Remodelling a nanobody interface on ribosomal protein bS16

Glu80 is the residue that gives this site its character: an acidic side chain on a helix of the target, just before the loop that holds the greasy Ile82. The target is small ribosomal subunit protein bS16 from Pseudomonadota, a component of the bacterial 30S ribosomal subunit. Beside Glu80 and Ile82, the site takes in a strand running through Ile52, Asn53, Leu54 and Asp55, and the start of a helix with Ala56, Glu57 and Thr60. It therefore offers a binder both negative charge and hydrophobic surface.

The binder is a nanobody, which meets the target through its three variable loops, CDR1, CDR2 and CDR3. Residues are numbered sequentially along each chain as shown, not by an antibody scheme.

Target sequence: MAVKIRLARSGGRKKLPFYSVVAADSRMPRDGRFLEKLGYYNPTESFGAQRINLDAEAITKWLEKGAQPSETLQKIFIKEGIGSKKQIAKWTKSIEAKGAIAKAKKEAEEAKKAAEAAAEAAE

Starting nanobody: QVQLQESGGGLVQAGGSLTLSCAVSGLTFSVLDYGWFRQAPGKEREFVAAIRRNGDETYYTDSVKGRFTISRDNAKNTVFLQMNSLKPEDTAVYYCAANNIIQPLTDDWEAYFRYWGQGTQVTVSS

In silico complex, binder last:
Amino acid sequence: MAVKIRLARSGGRKKLPFYSVVAADSRMPRDGRFLEKLGYYNPTESFGAQRINLDAEAITKWLEKGAQPSETLQKIFIKEGIGSKKQIAKWTKSIEAKGAIAKAKKEAEEAKKAAEAAAEAAE
Amino acid sequence: QVQLQESGGGLVQAGGSLTLSCAVSGLTFSVLDYGWFRQAPGKEREFVAAIRRNGDETYYTDSVKGRFTISRDNAKNTVFLQMNSLKPEDTAVYYCAANNIIQPLTDDWEAYFRYWGQGTQVTVSS
């Protein structure tokens, strides 16, 4: 039975996203019951409420049972030192690899635009 | 129930050293952030030092930087404050504090911590 630690949307009547963070069985429907609420995450800090509030102890217990966190949560856990050294190293390598690919793609697009602009100006 | 128990306070001569200890129970020690605060008579409690749950990041107020060292020993469930080159201005009740919540770092350290000890008196005589 695989458990994920993931964001769960908490009803966006407005366009400002607000998420619960939950431990959930990966085989259950996404709108089904989750196993435990671990806190909340609000990526847009438009008011006095905290952007993030997560129970480090509860999360650590789920990670020790093999729960798989989403990439957004992996980034948070790496920064906060939550997870084993092996888990943190694995997440860090995955995130860095994805970032290197994205940076190379962005630089290639910018170089293409600059070359097109230079060619147009020469005409 | 969460308990933070400070010890190691006392009377010391200026220029001397003390080590404060904070024994922690009721939560998983290794996943908490810890801090030390102090309150001198007639003053507000002020931040002294913090140590992040990963053990690598430490923070100090300017007046103690270079003289005080916060540390932790996960095997003993204990947080330490090593105080060197003590001055009469360091006289205060010292409090241990803990935070079990992942939340943004802040310059309002007092609001950051959730659990507090009862304090231990440090008196530095000239």

In the starting model, CDR2 placed Arg52 and Arg53 against target Glu80. CDR3 ran along the target strand, with Ile102 set among Leu54, Ala56, Glu80 and Ile82. CDR1 sat over the helix, where Thr28 bonded to Glu57 and Val31 covered Ala56 and Thr60. Both the structures and the gains or losses in binding described here were computed by a model that judges predicted interfaces; none was measured. Each mutant was compared with the incumbent, the best design up to that point.

1. The first mutation was glutamine 103 to threonine, in CDR3. Gln103 had hydrogen-bonded to target Gln50 and lain against it. The calculation saw essentially no difference, and the starting design remained the incumbent. Thr103 left Gln50 and rested on Asn53 instead, while the neighbouring Ile101 picked up contact with Asp55. One contact probably made up for the other.

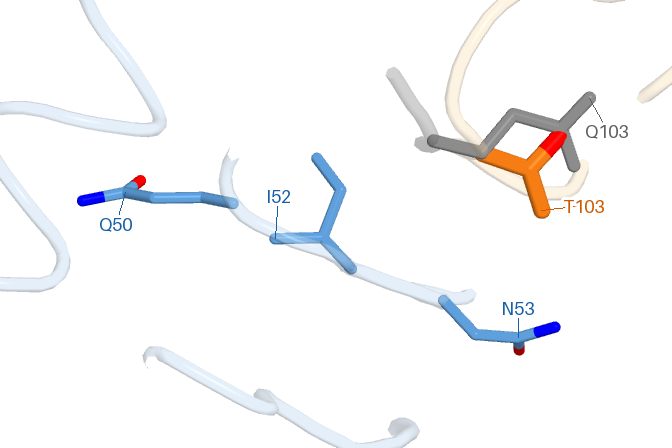
Glutamine 103 to threonine, with the old side chain in gray, the new one in orange and target residues Gln50, Ile52 and Asn53 in blue. Each close-up shows one of several predicted models, with close polar atoms joined by dashes; the text counts only contacts that most of the models share.

2. Next came arginine 53 to asparagine, in CDR2. Arg53 had formed a salt bridge with target Glu80 and covered part of Ile82. This mutation was expected to hurt binding badly, so the incumbent stood. The mutant's interface could not be modelled with confidence, which leaves no reliable new contacts to describe. A likely reason is charge: asparagine is neutral and cannot form a salt bridge with Glu80.

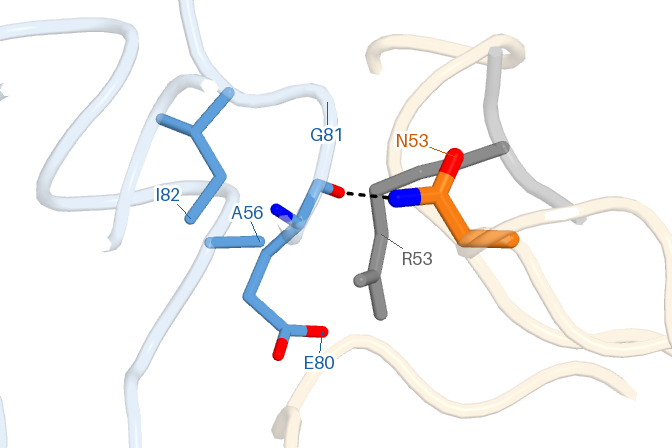
Arginine 53 to asparagine, drawn with target residues Ala56, Glu80, Gly81 and Ile82.

3. The same CDR2 position was then changed from arginine 53 to lysine, again starting from the salt bridge to Glu80 and the contact with Ile82. The predicted binding was about level with the incumbent, which was kept. Lys53 reproduced both contacts, and elsewhere Leu27 reached Glu57 and Ile101 reached Asp55. Lysine's positive charge probably explains why it could stand in for arginine here.

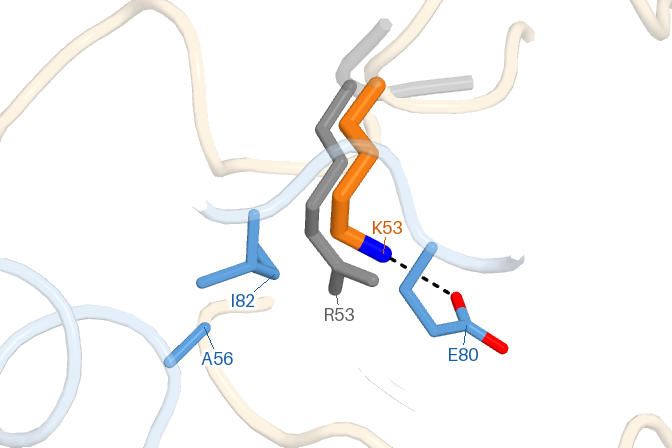
Arginine 53 to lysine, drawn with target residues Ala56, Glu80 and Ile82.

4. Isoleucine 102 to valine altered the middle of CDR3. Ile102 had paired backbone to backbone with target Leu54, and its side chain had nestled among Leu54, Ala56, Glu80 and Ile82. The mutation was disfavored by the calculation, and the incumbent was retained. No trustworthy interface emerged for the mutant. Valine is slightly smaller than isoleucine, so it may have filled this hydrophobic spot less well.

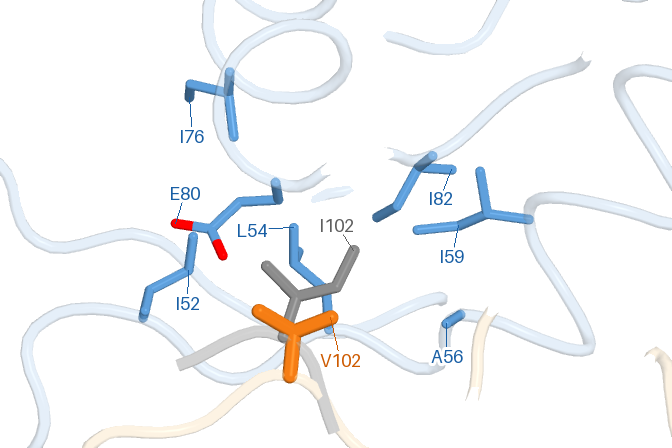
Isoleucine 102 to valine, drawn with target residues including Leu54, Ala56, Glu80 and Ile82.

5. In CDR1, valine 31 was mutated to asparagine. Val31 had covered Ala56 and Thr60 on the target helix. The mutant was expected to bind less well, and the incumbent did not change. Its contacts could not be placed reliably. Asparagine is polar where valine is hydrophobic, which probably suits the surface around Ala56 poorly.

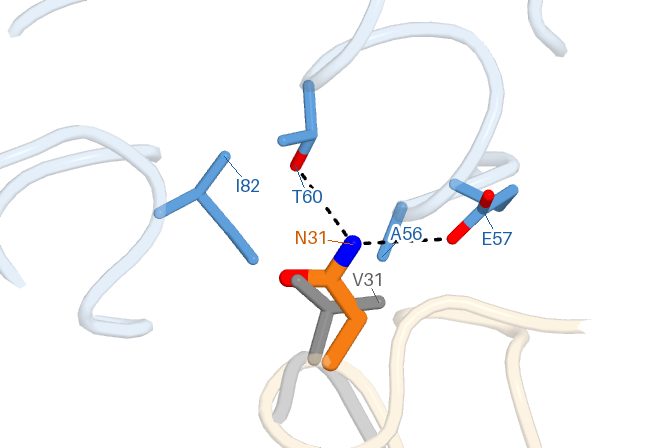
Valine 31 to asparagine, drawn with target residues Ala56, Glu57, Thr60 and Ile82.

6. Proline 104 to leucine was a change further along CDR3, where Pro104 had leaned on target Ile52. The modelled interface improved, and this mutant became the new incumbent. Leu104 kept the contact with Ile52, while Leu27 in CDR1 gained one with Glu57. The larger hydrophobic side chain may simply have covered Ile52 better.

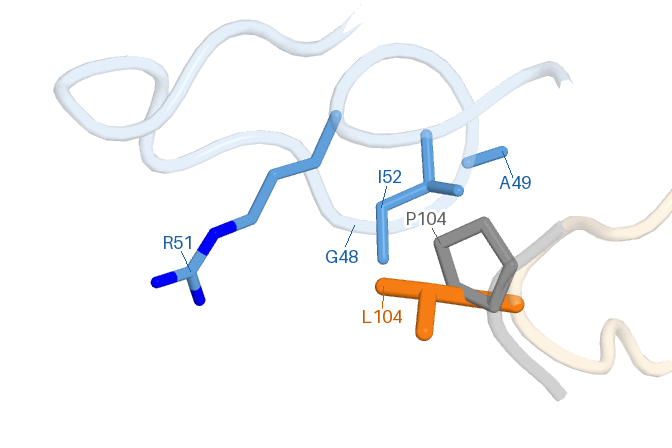
Proline 104 to leucine, drawn with target residues Gly48, Ala49, Arg51 and Ile52.

7. Four mutations were then added together to the Leu104 design: valine 31 to threonine, arginine 52 to tyrosine, isoleucine 101 to arginine and isoleucine 102 to valine. In the incumbent, Val31 touched Ala56, Thr60 and Ile82; Arg52 formed a salt bridge with Glu80; Ile101 lay along Asn53, Leu54 and Asp55; and Ile102 held its place around Leu54. The combination was strongly disfavored, so the incumbent was kept. No dependable contacts were available for any of the four. Losing the charge at position 52 may have contributed, but this mutant cannot divide the blame.

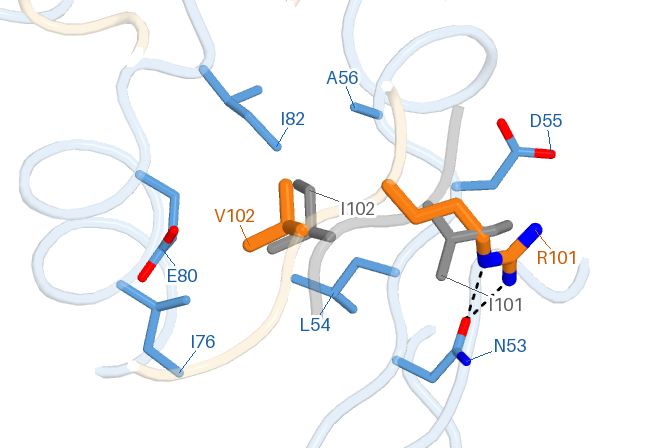
Isoleucine 102 to valine and isoleucine 101 to arginine, drawn with target residues including Asn53, Leu54, Asp55 and Glu80.

8. Another quadruple mutant combined arginine 52 to lysine, asparagine 54 to proline and aspartate 56 to glycine in CDR2 with glutamine 103 to tyrosine in CDR3. Arg52 had bridged to target Glu80, the binder's Asn54 had only grazed Lys79 and Glu80, its Asp56 had made no lasting contact, and Gln103 had lightly met Ile52. The calculation predicted a large loss, and the incumbent survived. The new interface was too uncertain to read. Lysine keeps the positive charge at position 52, so charge alone does not account for the result, and the responsible mutation remains unknown.

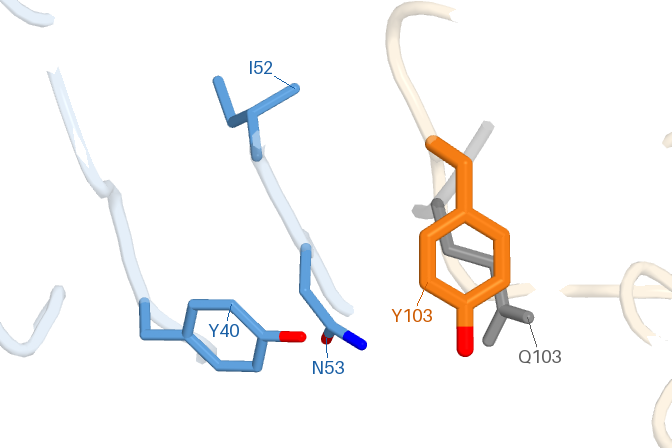
Glutamine 103 to tyrosine, drawn with target residues Tyr40, Ile52 and Asn53.

9. Glutamine 103 to threonine was tried again, this time beside Leu104. Gln103 now made only a light contact with target Ile52. The modelled interface deteriorated, and the incumbent was left in place. Thr103 made the same light contact, while Val31 in CDR1 gave up Ile82 and took up Glu57. These small shifts do not clearly explain the loss.

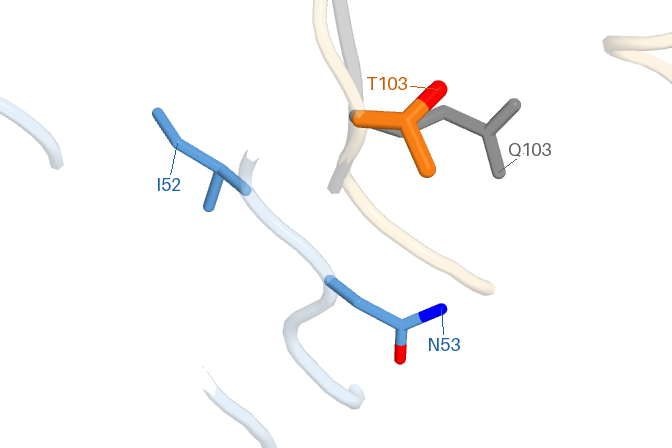
Glutamine 103 to threonine on the Leu104 design, drawn with target residues Ile52 and Asn53.

10. Arginine 53 to lysine also returned on the Leu104 background. As before, Arg53 bridged to target Glu80 and rested on Ile82. The mutant was expected to bind far less well, and the incumbent was unchanged. This time Lys53 could not be placed with confidence. Since lysine carries the same charge and had been tolerated in the starting design, the contacts offer no ready explanation; the effect appears to depend on the surrounding sequence.

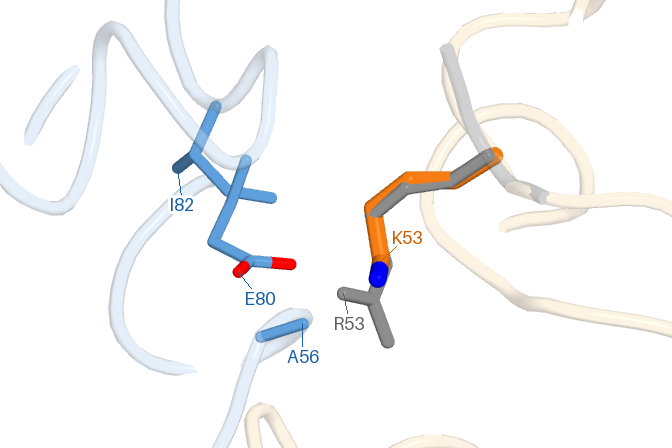
Arginine 53 to lysine on the Leu104 design, drawn with target residues Ala56, Glu80 and Ile82.

11. Arginine 52 to tyrosine was next made alone in CDR2, replacing the residue that bridged to target Glu80. A severe loss was predicted, and the incumbent held its position. The mutant gave no interface firm enough to interpret. Tyrosine is aromatic but uncharged, so the missing salt bridge is a plausible cause. On this same background, the mutation would also have been enough to harm the quadruple mutant that carried it.

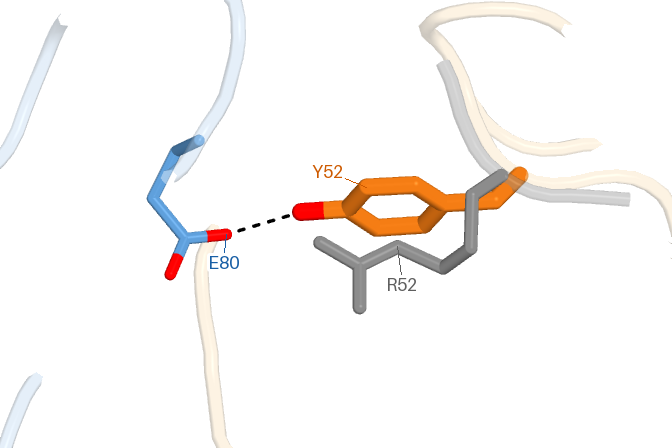
Arginine 52 to tyrosine, drawn with target residue Glu80.

12. The next mutant joined leucine 27 to phenylalanine and valine 31 to isoleucine in CDR1 with arginine 53 to asparagine and asparagine 54 to alanine in CDR2. Leu27 had touched target Glu57; Val31 had covered Ala56, Thr60 and Ile82; Arg53 had paired with Glu80 and met Ile82; and the binder's Asn54 had brushed Lys79 and Glu80. The set was heavily disfavored, and the incumbent stayed. Its contacts could not be resolved. Loss of positive charge at position 53 may be part of the cause, but the other three changes cannot be cleared.

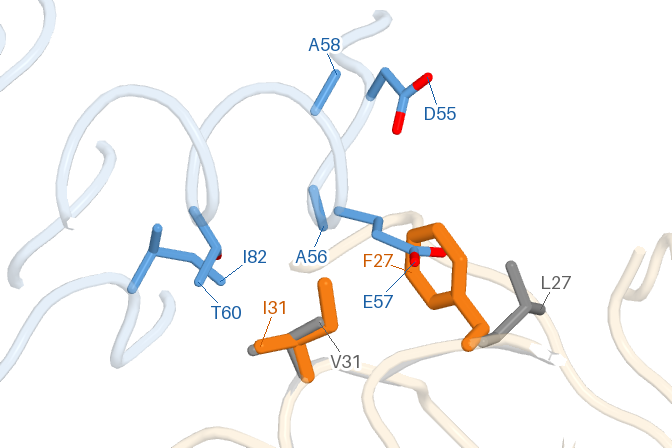
Valine 31 to isoleucine and leucine 27 to phenylalanine, laid onto the earlier design's pose, with target residues including Ala56, Glu57, Thr60 and Ile82.

13. Isoleucine 101 to arginine was now tested by itself in CDR3. Ile101 had lain against target Asn53, Leu54 and Asp55. The mutation was favored by the calculation, and the mutant replaced the incumbent. Arg101 formed a salt bridge with Asp55 and a hydrogen bond with Asn53; nearby, Val31 gained contact with Glu57 and Ile102 with Ile52. The likeliest reason is the pairing of arginine's positive charge with the negative charge of Asp55.

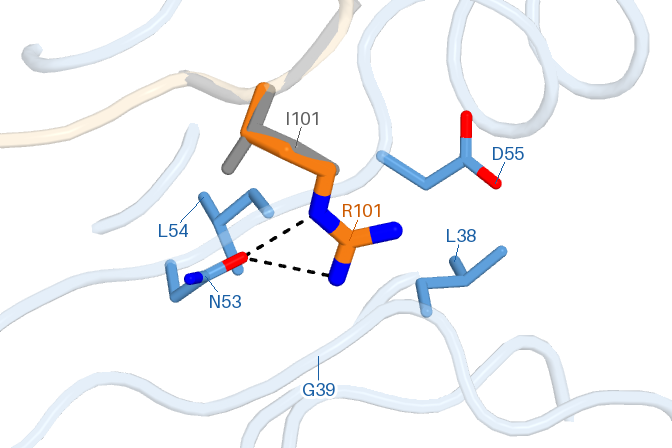
Isoleucine 101 to arginine, drawn with target residues Leu38, Gly39, Asn53, Leu54 and Asp55.

14. Glutamate 110 to glycine changed a CDR3 residue that had no steady contact with the target. Predicted binding was practically the same, and the Arg101 design remained the incumbent. Gly110 made no steady contact either, which probably explains why so little changed.

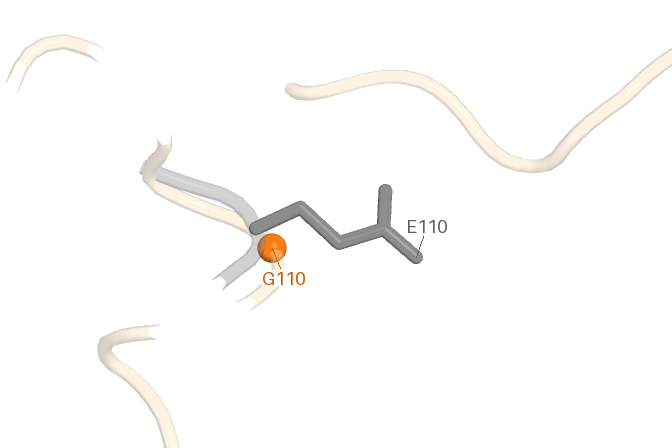
Glutamate 110 to glycine, where no target residue lies close enough to be drawn.

15. Four mutations followed together: threonine 28 to asparagine, leucine 32 to alanine and tyrosine 34 to phenylalanine in CDR1, and glutamine 103 to threonine in CDR3. Thr28 had bonded to target Glu57 through both backbone and side chain, and Gln103 had rested on Asn53; Leu32 and Tyr34 had no steady target contact. The modelled interface improved, and all four changes were carried forward. Asn28 kept the backbone bond, and Thr103 stayed on Asn53. The binder's Asn100 gained a hydrogen bond to Glu57 but lost its backbone pairing with Ala56, while Ile102 reached Phe77 and Leu104 let go of Ile52. The new contacts may have outweighed the lost ones, but no single mutation can be credited.

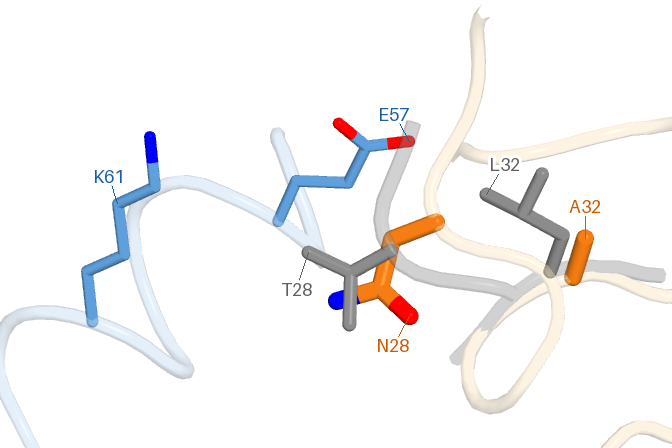
Threonine 28 to asparagine and leucine 32 to alanine, drawn with target residues Glu57 and Lys61.

16. On that background, leucine 27 to phenylalanine, valine 31 to alanine, arginine 52 to alanine and threonine 103 to valine were combined. Leu27 had just met target Glu57; Val31 had sat against Ala56, Glu57 and Ile82; Arg52 had bridged to Glu80; and Thr103 had rested on Asn53. The prediction was a large loss, leaving the incumbent in place. None of the four new side chains had a reliable position. Alanine at position 52 removes a positive charge facing Glu80, a probable contributor, though the mutations were not separated.

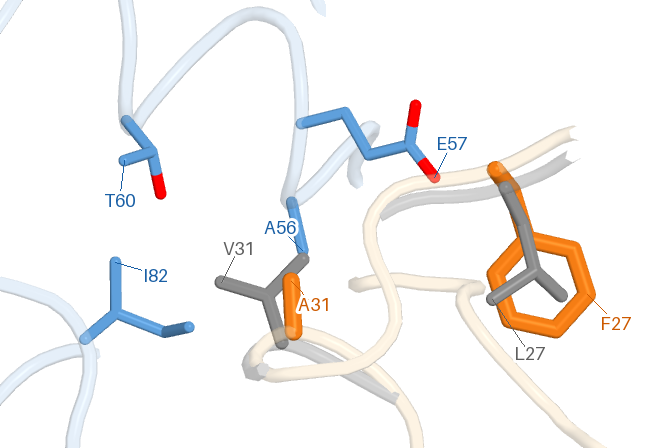
Valine 31 to alanine and leucine 27 to phenylalanine, laid onto the earlier design's pose, with target residues Ala56, Glu57, Thr60 and Ile82.

17. The last mutation took arginine 101 back to isoleucine. Arg101 had held target Asp55 by a salt bridge and Asn53 by a hydrogen bond, with further contact along Leu54. The reversal was expected to hurt binding greatly, so the incumbent was kept. Ile101 retained only the contact with Asn53. Elsewhere, Ile102 lost Phe77, Thr103 exchanged its contact with Asn53 for a side-chain hydrogen bond to the backbone of Ile52, Val31 reached Thr60, and Leu104 met Arg51. Loss of the charge pairing with Asp55 is the most likely reason.

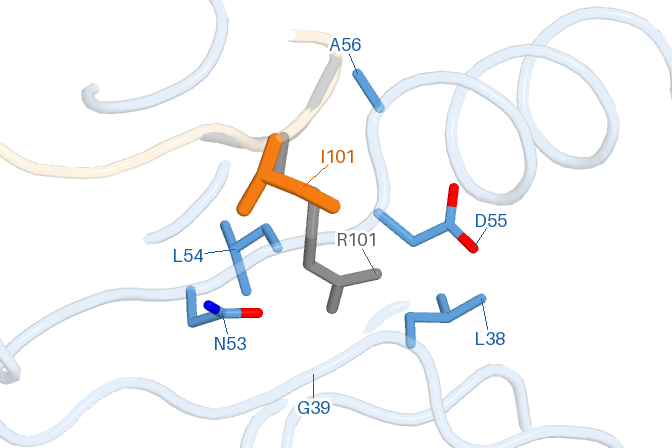
Arginine 101 to isoleucine, drawn with target residues including Asn53, Leu54, Asp55 and Ala56.

The best design was therefore the incumbent from the fifteenth mutant. It carries asparagine 28, alanine 32, phenylalanine 34, arginine 101, threonine 103 and leucine 104, and its predicted binding is far better than that of the start.

Final nanobody: QVQLQESGGGLVQAGGSLTLSCAVSGLNFSVADFGWFRQAPGKEREFVAAIRRNGDETYYTDSVKGRFTISRDNAKNTVFLQMNSLKPEDTAVYYCAANNRITLLTDDWEAYFRYWGQGTQVTVSS

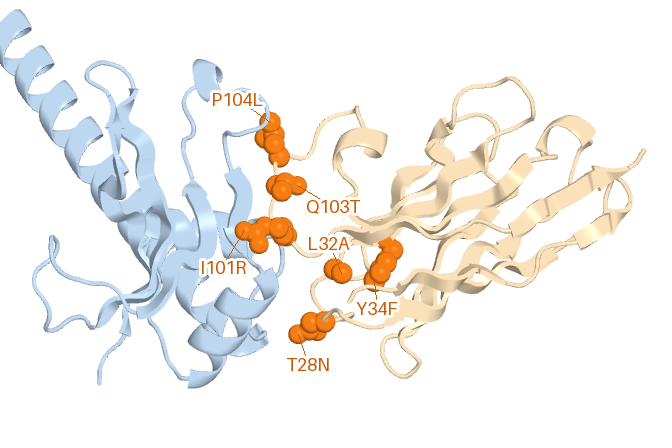
The whole final complex, with the target in pale blue, the binder in pale orange and the side chains that differ from the start as orange spheres.

What the predictions favor for this target is positive charge at three binder positions. Arginine at 52 and 53 faces Glu80, and arginine at 101 faces Asp55. Position 101 has the clearest support, because gaining the arginine helped and removing it hurt. At 52, tyrosine alone was harmful, while lysine and alanine appeared only in losing combinations. At 53, asparagine was harmful; lysine was tolerated once and strongly disfavored later, so arginine is the safer choice.

Between these charges, the binder needs hydrophobic side chains. Isoleucine at 102 suits the pocket around Leu54, Ala56 and Ile82, and even the small step to valine was disfavored. Valine at 31 suits the surface near Ala56; asparagine there was unfavorable, while threonine, isoleucine and alanine were never tested alone. Leucine at 104 was preferred to proline in the one direct comparison.

Other positions call for more caution. Threonine at 103 was neutral, then unfavorable, then part of a winning set, so its value seems to depend on its neighbours. The benefit of asparagine 28, alanine 32 and phenylalanine 34 is known only for the group. The main things to avoid are neutral side chains opposite Glu80, loss of the arginine facing Asp55, and a smaller residue at position 102.